# A nanobody against ParE, one swap at a time

The target was the bacterial plasmid stabilization protein ParE: MAGNDAPSPATFLLTRNAALDLRRIHARSRREWGDDVADRYLADLYATMADAAVNPEKGRLRQHRSTPFLMVSARQHYVIYDLVPEGIAVLTVQHQVRDIETLIAELTPAFHAEVERLKRKA

The starting nanobody, numbered sequentially rather than by an antibody scheme, was: QVQLVESGGGLVQAGGTLKLSCAASGSISFNLLVAWYRQAPGKQRELVASILSGDYTDYADSVKGRFTISKDNAENTLYLRMNSLKPEDTAVYYCKALQVTRYGRNSYWGQGTQVTVSS

The two are predicted to dock like this:
């Protein structure tokens, strides 16, 4: 089709904290189950983040001290994210056995400041 | 077919520098995790350096400050620049890529390139 009106593909951006979470998850998985299982698990987390970028409203809306965020399940983890114009910014990735209240208490306005910085970087 | 090919290994004196390259052929893309691993004789394969999702680099403590991982998306090539080489860096170095496409999730390893550092 002619023209440049097609929307850009939605993307996800990782905060530094989220990238560290993914590396820790992958390293633990490699130790416990080997490279093949760990690679598949990381790819599944990545695929869930990519899907959330395209369909961000599928996430469950949650709130901590008036700070909203979105959450989706990915394998045995939750992906915690916020919206940005190009898709989503992933704030953290946490194991589902974590108590939701504890998980929410760890999210702070500092995560939102990082999201704004990533939006300028993107 | 679809493969990763390492090059740039060789024999070098301690304190020297080498630059390893890993060229991806076919439809391999470096969109999730790319990494260099190494395996010395009689030891387990270990992670040396990695790039996660194009931006986030990580290094083994033993190489931090001496080695630099980078990639060139236009040439579809991963690099490892190794400075201040030590005899304990002697190993076969392997390139690894983990990618996600619409067809699935794929993990690839190269065949390895030998690095030998003499004292």
């Amino acid at each position: 089709m002619a023209g440049n009106d097609a929307p850009s593909p939605a993307t996800f951006l990782l905060t530094r904290n989220a990238a560290l979470d993914l590396r820790r998850i992958h390293a633990r998985s490699r130790r416990e189950w080997g490279d093949d299982v760990a690679d598949r698990y990381l790819a599944d987390l990545y695929a869930t983040m990519a899907d959330a970028a395209v369909n961000p409203e599928k996430g469950r809306l949650r709130q901590h001290r008036s700070t909203p965020f979105l959450m989706v399940s990915a394998r045995q983890h939750y992906v915690i994210y916020d919206l940005v114009p190009e898709g989503i910014a992933v704030l953290t990735v946490q194991h589902q056995v974590r108590d939701i209240e504890t998980l929410i208490a760890e999210l702070t306005p500092a995560f939102h400041a990082e999201v704004e910085r990533l939006k300028r970087k993107a | 077919q679809v493969q990763l090919v390492e090059s740039g290994g060789g024999l070098v004196q301690a304190g020297g520098t080498l630059k390893l390259s890993c060229a991806a052929s076919g439809s391999i893309s470096f969109n999730l995790l790319v990494a260099w691993y190494r395996q010395a004789p009689g030891k387990q394969r270990e992670l040396v350096a990695s790039i996660l999702s194009g931006d986030y680099t990580d290094y083994a403590d033993s190489v931090k400050g001496r080695f630099t991982i980078s990639k060139d998306n236009a040439e579809n090539t991963l690099y490892l620049r190794m400075n201040s080489l030590k005899p304990e860096d002697t190993a076969v170095y392997y390139c690894k890529a983990l990618q996600v496409t619409r067809y699935g999730r794929n993990s690839y390893w190269g065949q390895g390139t030998q690095v030998t550092v003499s004292s």

Every structure and binding effect here was computed, so take each as an informed guess and not a measurement.

Trial 1. We begin with Tyr56 to Asp, in the binder's CDR2. The tyrosine lay against the target's Leu14, Thr15, Arg16 and Ala19, and hydrogen-bonded to the Leu14 backbone. With Asp swapped in, the binder was predicted to bind about like the starting design, which stayed. Asp56 formed salt bridges with ParE's Arg16 and Arg23, perhaps making up for the lost ring.

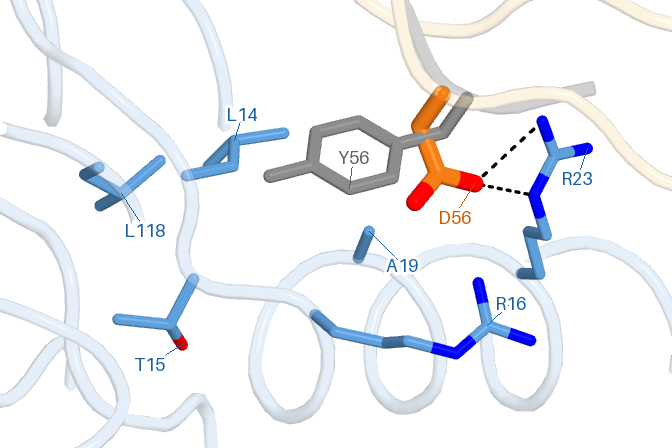
Tyr56 to Asp near the target's Leu14, Arg16, Ala19 and Arg23, with the old side chain gray, the new one orange and target residues blue. The close-ups each come from a single predicted structure, whose polar contacts are dashed; only those that persist from model to model count as bonds in the text.

Trial 2. Tyr56 to Trp put a larger ring against that same stretch of target. Honestly, the mutant looked like a wash in the prediction, and Tyr stayed. Trp56 covered the same four residues without the hydrogen bond, suggesting that the bond was dispensable.

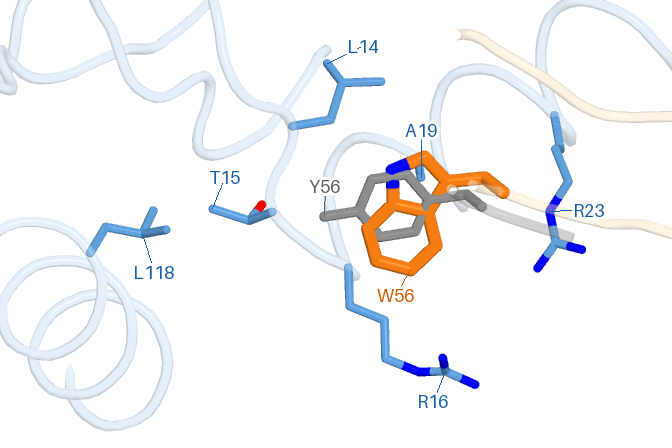
Tyr56 to Trp beside the target's Leu14, Thr15, Arg16 and Ala19.

Trial 3. Leu32 to Val shortened a CDR1 side chain that rested on the target's Leu42, Ala43 and Tyr46. Predicted binding was improved, and this became the best design so far. Val32 kept only Tyr46, but the binder's Leu33 now reached Leu42 and its Leu52 reached Tyr46. Some other contacts fell away, yet the smaller residue may have let its neighbors settle closer.

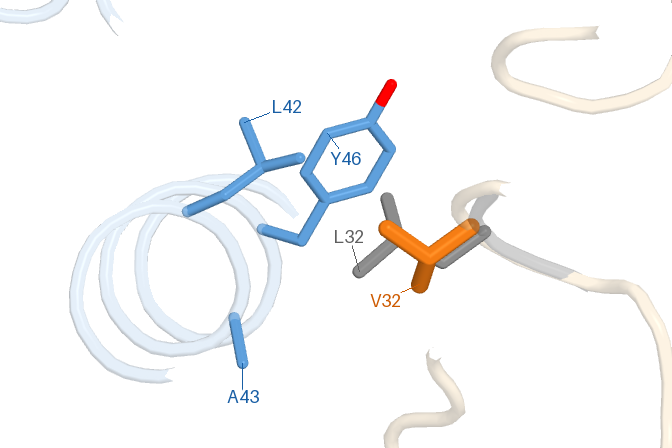
Leu32 to Val with the target's Leu42, Ala43 and Tyr46.

Trial 4. Ser107 to Lys, in CDR3, replaced a serine that hydrogen-bonded to the target's Asp39. The variant was expected to leave the binder better able to bind, and Lys was carried forward. It formed salt bridges with both Asp36 and Asp39, while the binder's Tyr37 and Lys96 took over from its Arg45 at the target's Asp35. A long, positive side chain plausibly suited this acidic cluster.

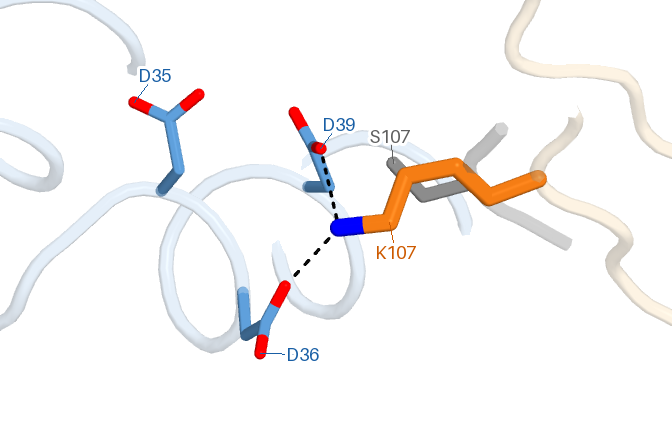
Ser107 to Lys facing the target's Asp35, Asp36 and Asp39.

Trial 5. Asn31 to Tyr changed a CDR1 residue that by now only grazed the target's Tyr46. The computed call was worse, so Asn stayed. Tyr31 found no lasting partner, and the binder's Leu33, Leu52 and Asp58 each lost a contact. Any effect was probably indirect.

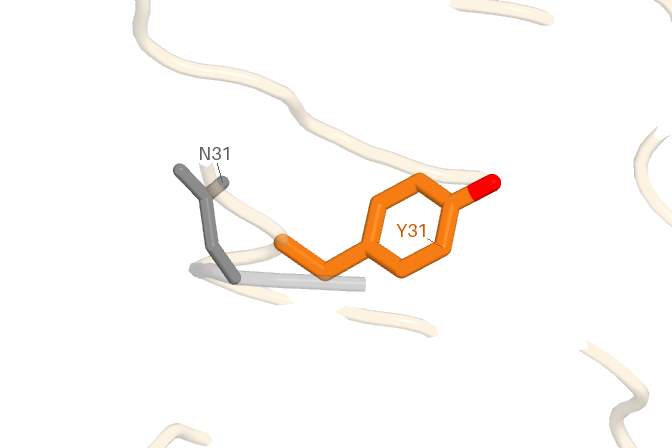
Asn31 to Tyr, with no target residue near enough to draw.

Trial 6. Arg105 to Gln removed the charge from a CDR3 residue that touched the target's Ala43 and formed a salt bridge with Asp44. The modelled grip was no tighter or looser than before, and Arg remained. Gln105 still touched Ala43 and hydrogen-bonded to Asp44, so a neutral polar partner seemed to be enough.

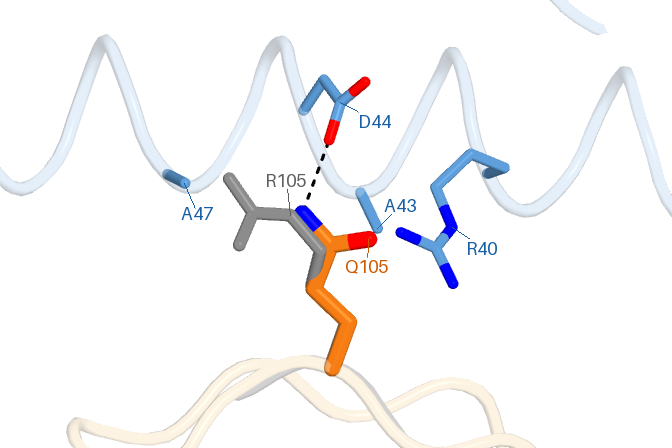
Arg105 to Gln near the target's Ala43 and Asp44.

Trial 7. Val100 to Phe enlarged a CDR3 residue nestled against the target's Ala43, Tyr46 and Ala47. With Phe swapped in, the binder ended up far weaker in the prediction, and Val stayed. The ring lay farther along the helix, on Ala47 and Ala50, having left Ala43 and Tyr46. It was probably too large for the valine's spot.

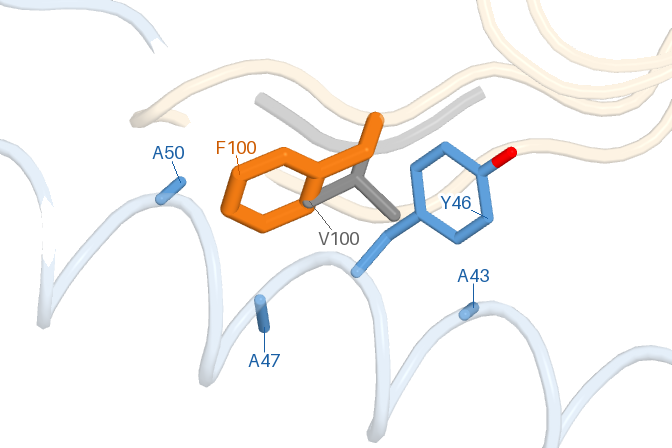
Val100 to Phe along the target's Ala43, Tyr46, Ala47 and Ala50.

Trial 8. Ser53 to Gly removed a CDR2 side chain at a position that touched and hydrogen-bonded to the target's Tyr46. Frankly, the modelled result looked like a draw, and Ser stayed. Gly53 bonded to Tyr46 through its backbone, which may be why the side chain could be spared.

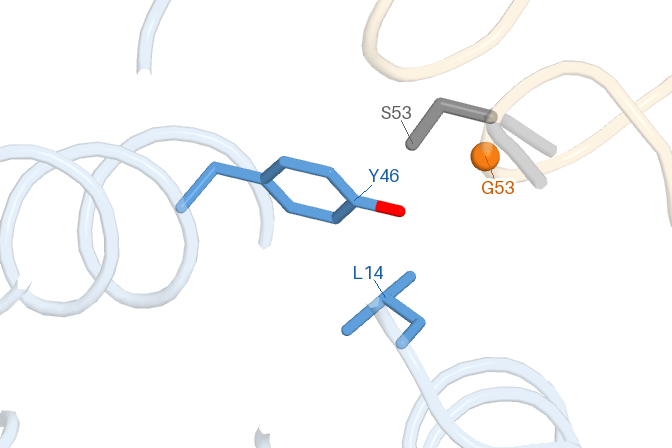
Ser53 to Gly near the target's Leu14 and Tyr46.

Trial 9. Asn31 to Ile revisited the residue that just brushed the target's Tyr46. Computed binding was improved, and Ile joined the best design so far. Like Tyr, it made no steady target contact. Elsewhere a few packing contacts were lost, while the binder's Leu52, Asp58 and Arg102 gained contacts with Arg23, Arg30 and Ala50, respectively. The loop may have shifted, but the contacts did not explain why Ile and Tyr differed.

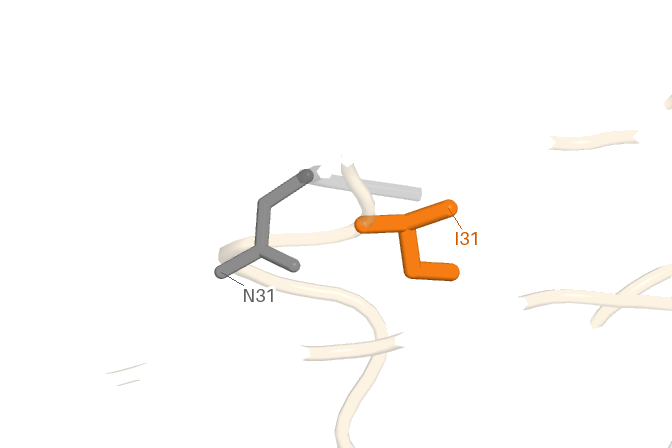
Asn31 to Ile, with no target residue within drawing range.

Trial 10. Tyr56 to Asp came up again, with the tyrosine now lying on the target's Arg16, Ala19 and Leu20. This variant was expected to be far less able to bind, so Tyr stayed. Asp56 merely touched Arg23, and the binder's Asp58 lost its salt bridges to Arg23 and Arg30. Without the bridges Asp56 had made in trial 1, apparently nothing paid for the missing ring. The same swap could fare very differently in a changed background.

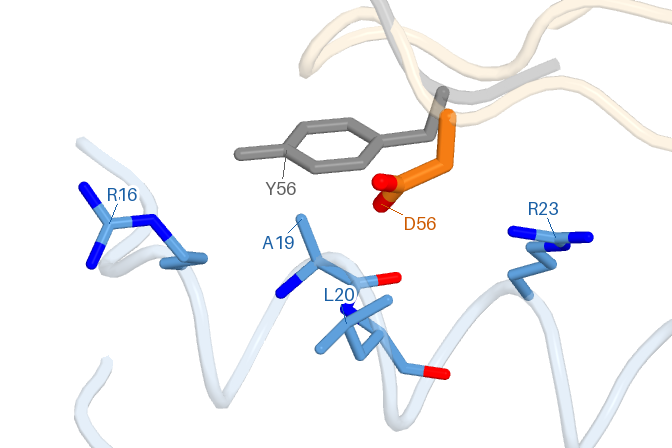
Tyr56 to Asp with the target's Arg16, Ala19, Leu20 and Arg23.

Trial 11. Leu33 to Ile moved the branch point of a CDR1 side chain resting on the target's Leu42. The predicted verdict was much worse, and Leu stayed. Ile33 only skimmed His26, the binder's Leu52 lost Leu42 and Tyr46, and Ser53 lost its hydrogen bond. Branching next to the backbone may have upset the whole hydrophobic cluster.

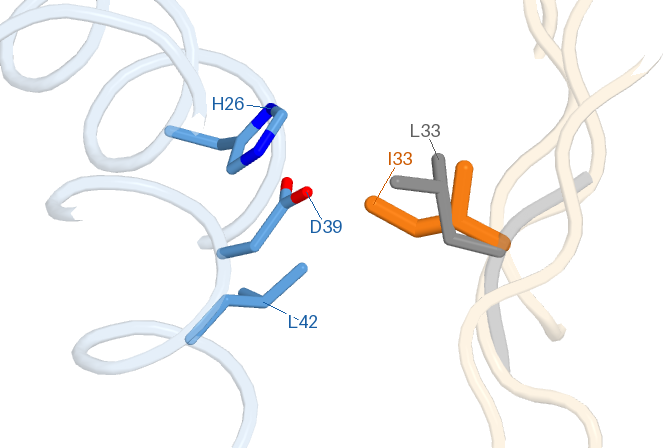
Leu33 to Ile near the target's His26, Asp39 and Leu42.

Trial 12. Leu52 to Ile made the same swap in CDR2, where the leucine touched the target's Leu22, Arg23, Leu42 and Tyr46. The predicted grip was about as tight as before, and Leu remained. Ile52 kept Arg23 and Leu42 and added His26, while the binder's Leu33 and Ser53 each gained a contact. This position seemed more forgiving of shape than position 33.

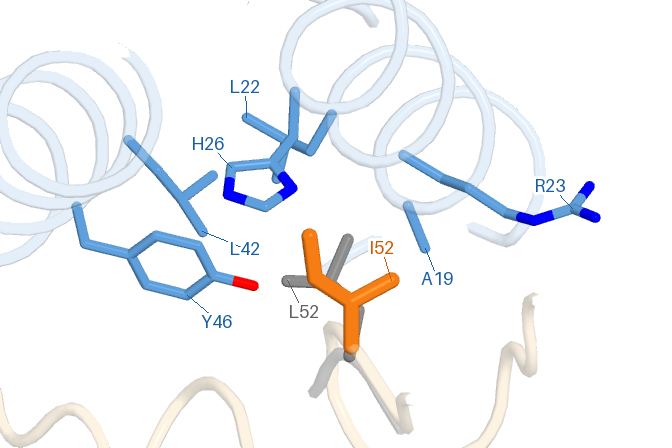
Leu52 to Ile among the target's Leu22, Arg23, His26, Leu42 and Tyr46.

Trial 13. Val32 to Tyr put a ring where the valine touched the target's Tyr46. With Tyr swapped in, the modelled binder ended up much weaker, so Val stayed. Tyr32 reached both Leu42 and Tyr46, but the binder shifted on the target and its Leu52 lost Leu22 and Leu42. Together with trial 3, this suggested that there was little room for bulk here.

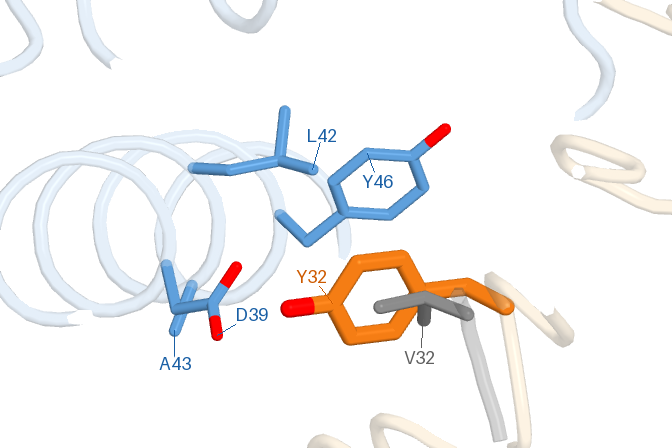
Val32 to Tyr beside the target's Leu42, Ala43 and Tyr46.

Trial 14. Tyr56 to Arg brought a positive charge to the spot against the target's Arg16, Ala19 and Leu20. Honestly, the prediction looked like a long step backward, and Tyr stayed. No reliable binding arrangement emerged, so there were no new contacts to read. Repulsion from ParE's Arg16 and Arg23, on top of losing the ring, was a plausible cause.

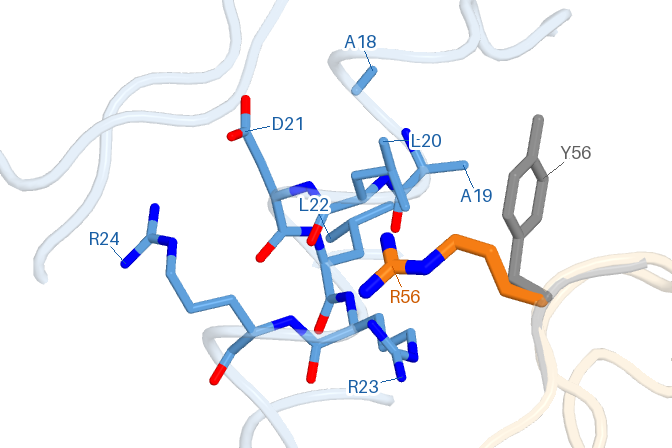
Tyr56 to Arg, overlaid on the earlier design's pose, near the target's Ala19, Leu20 and Arg23.

Trial 15. Lys107 to Ser restored the original residue in place of the lysine bridging the target's Asp36 and Asp39. Predicted binding was severely impaired, and Lys was kept. The complex could no longer be placed with confidence. Earlier designs had managed with serine, so this one may have come to depend on those salt bridges.

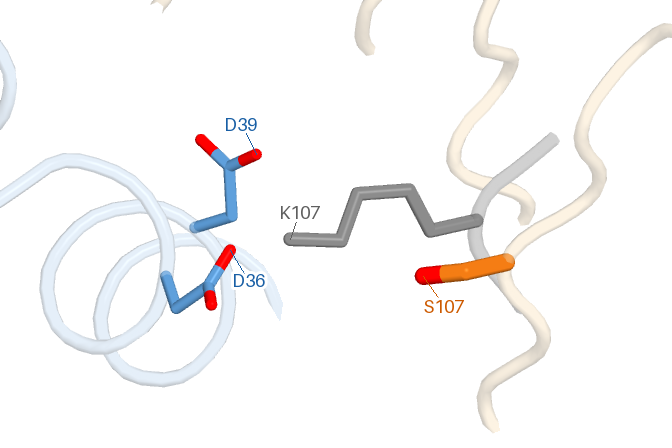
Lys107 to Ser facing the target's Asp36 and Asp39.

Trial 16. Leu98 to Phe enlarged a CDR3 residue lying against the target's Asp39. The variant was expected to leave the binder far less able to bind, and Leu stayed. With no trustworthy model of the complex, crowding against the target's helix was only a guess at the reason.

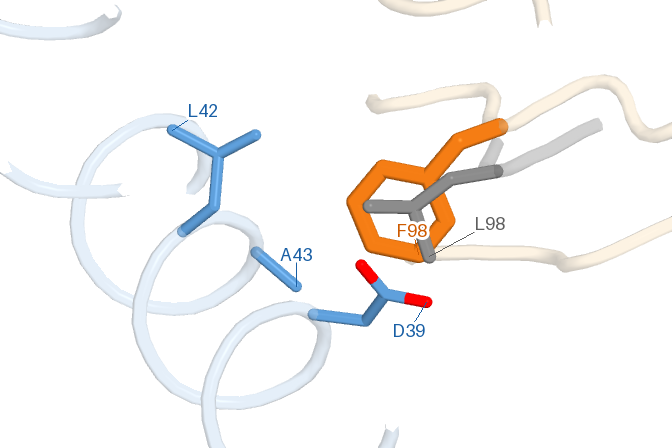
Leu98 to Phe near the target's Asp39, Leu42 and Ala43.

Trial 17. Asp58 to Glu lengthened a CDR2 acid that formed salt bridges with the target's Arg23 and Arg30. The computed call was no real difference, and Asp remained. Glu58 held only Arg30, suggesting that one bridge could suffice.

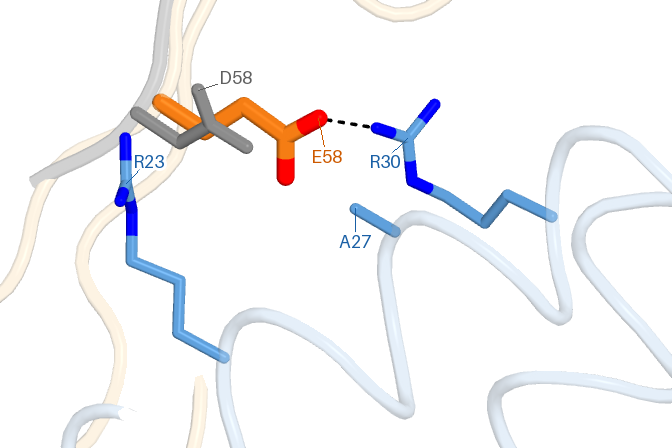
Asp58 to Glu with the target's Arg23, Ala27 and Arg30.

The best design overall was the one from trial 9, carrying Leu32 to Val, Ser107 to Lys and Asn31 to Ile. It was predicted to bind far better than the start, with a confidently modelled interface.

Its sequence was: QVQLVESGGGLVQAGGTLKLSCAASGSISFIVLVAWYRQAPGKQRELVASILSGDYTDYADSVKGRFTISKDNAENTLYLRMNSLKPEDTAVYYCKALQVTRYGRNKYWGQGTQVTVSS

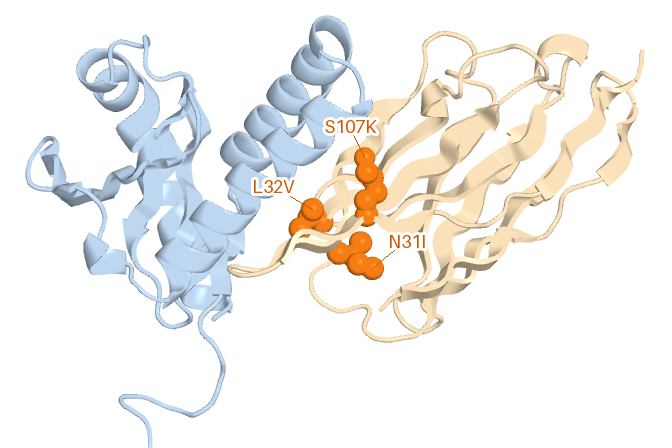
The whole final complex, with the target pale blue, the binder pale orange and the side chains that differ from the start as orange spheres.

So what did ParE want from a binder? Around its Leu42, Ala43 and Tyr46, the predictions favored closely fitted aliphatic side chains: Val at binder position 32, Leu at 33, Leu or Ile at 52, and Val at 100. At its acidic Asp36 and Asp39, they favored Lys107, with Lys96 and Leu98 also meeting Asp39. Along the helix bearing Arg16, Arg23 and Arg30, they favored an aromatic ring at 56 and accepted either acid at 58. Ile was preferred at 31 without steadily touching the target, while 53 tolerated Gly and 105 tolerated Gln.

The predictions argued against aromatic bulk at 31, 32, 98 and 100, against Ile at 33, and, in the final background, against either charge at 56 or a return to Ser at 107.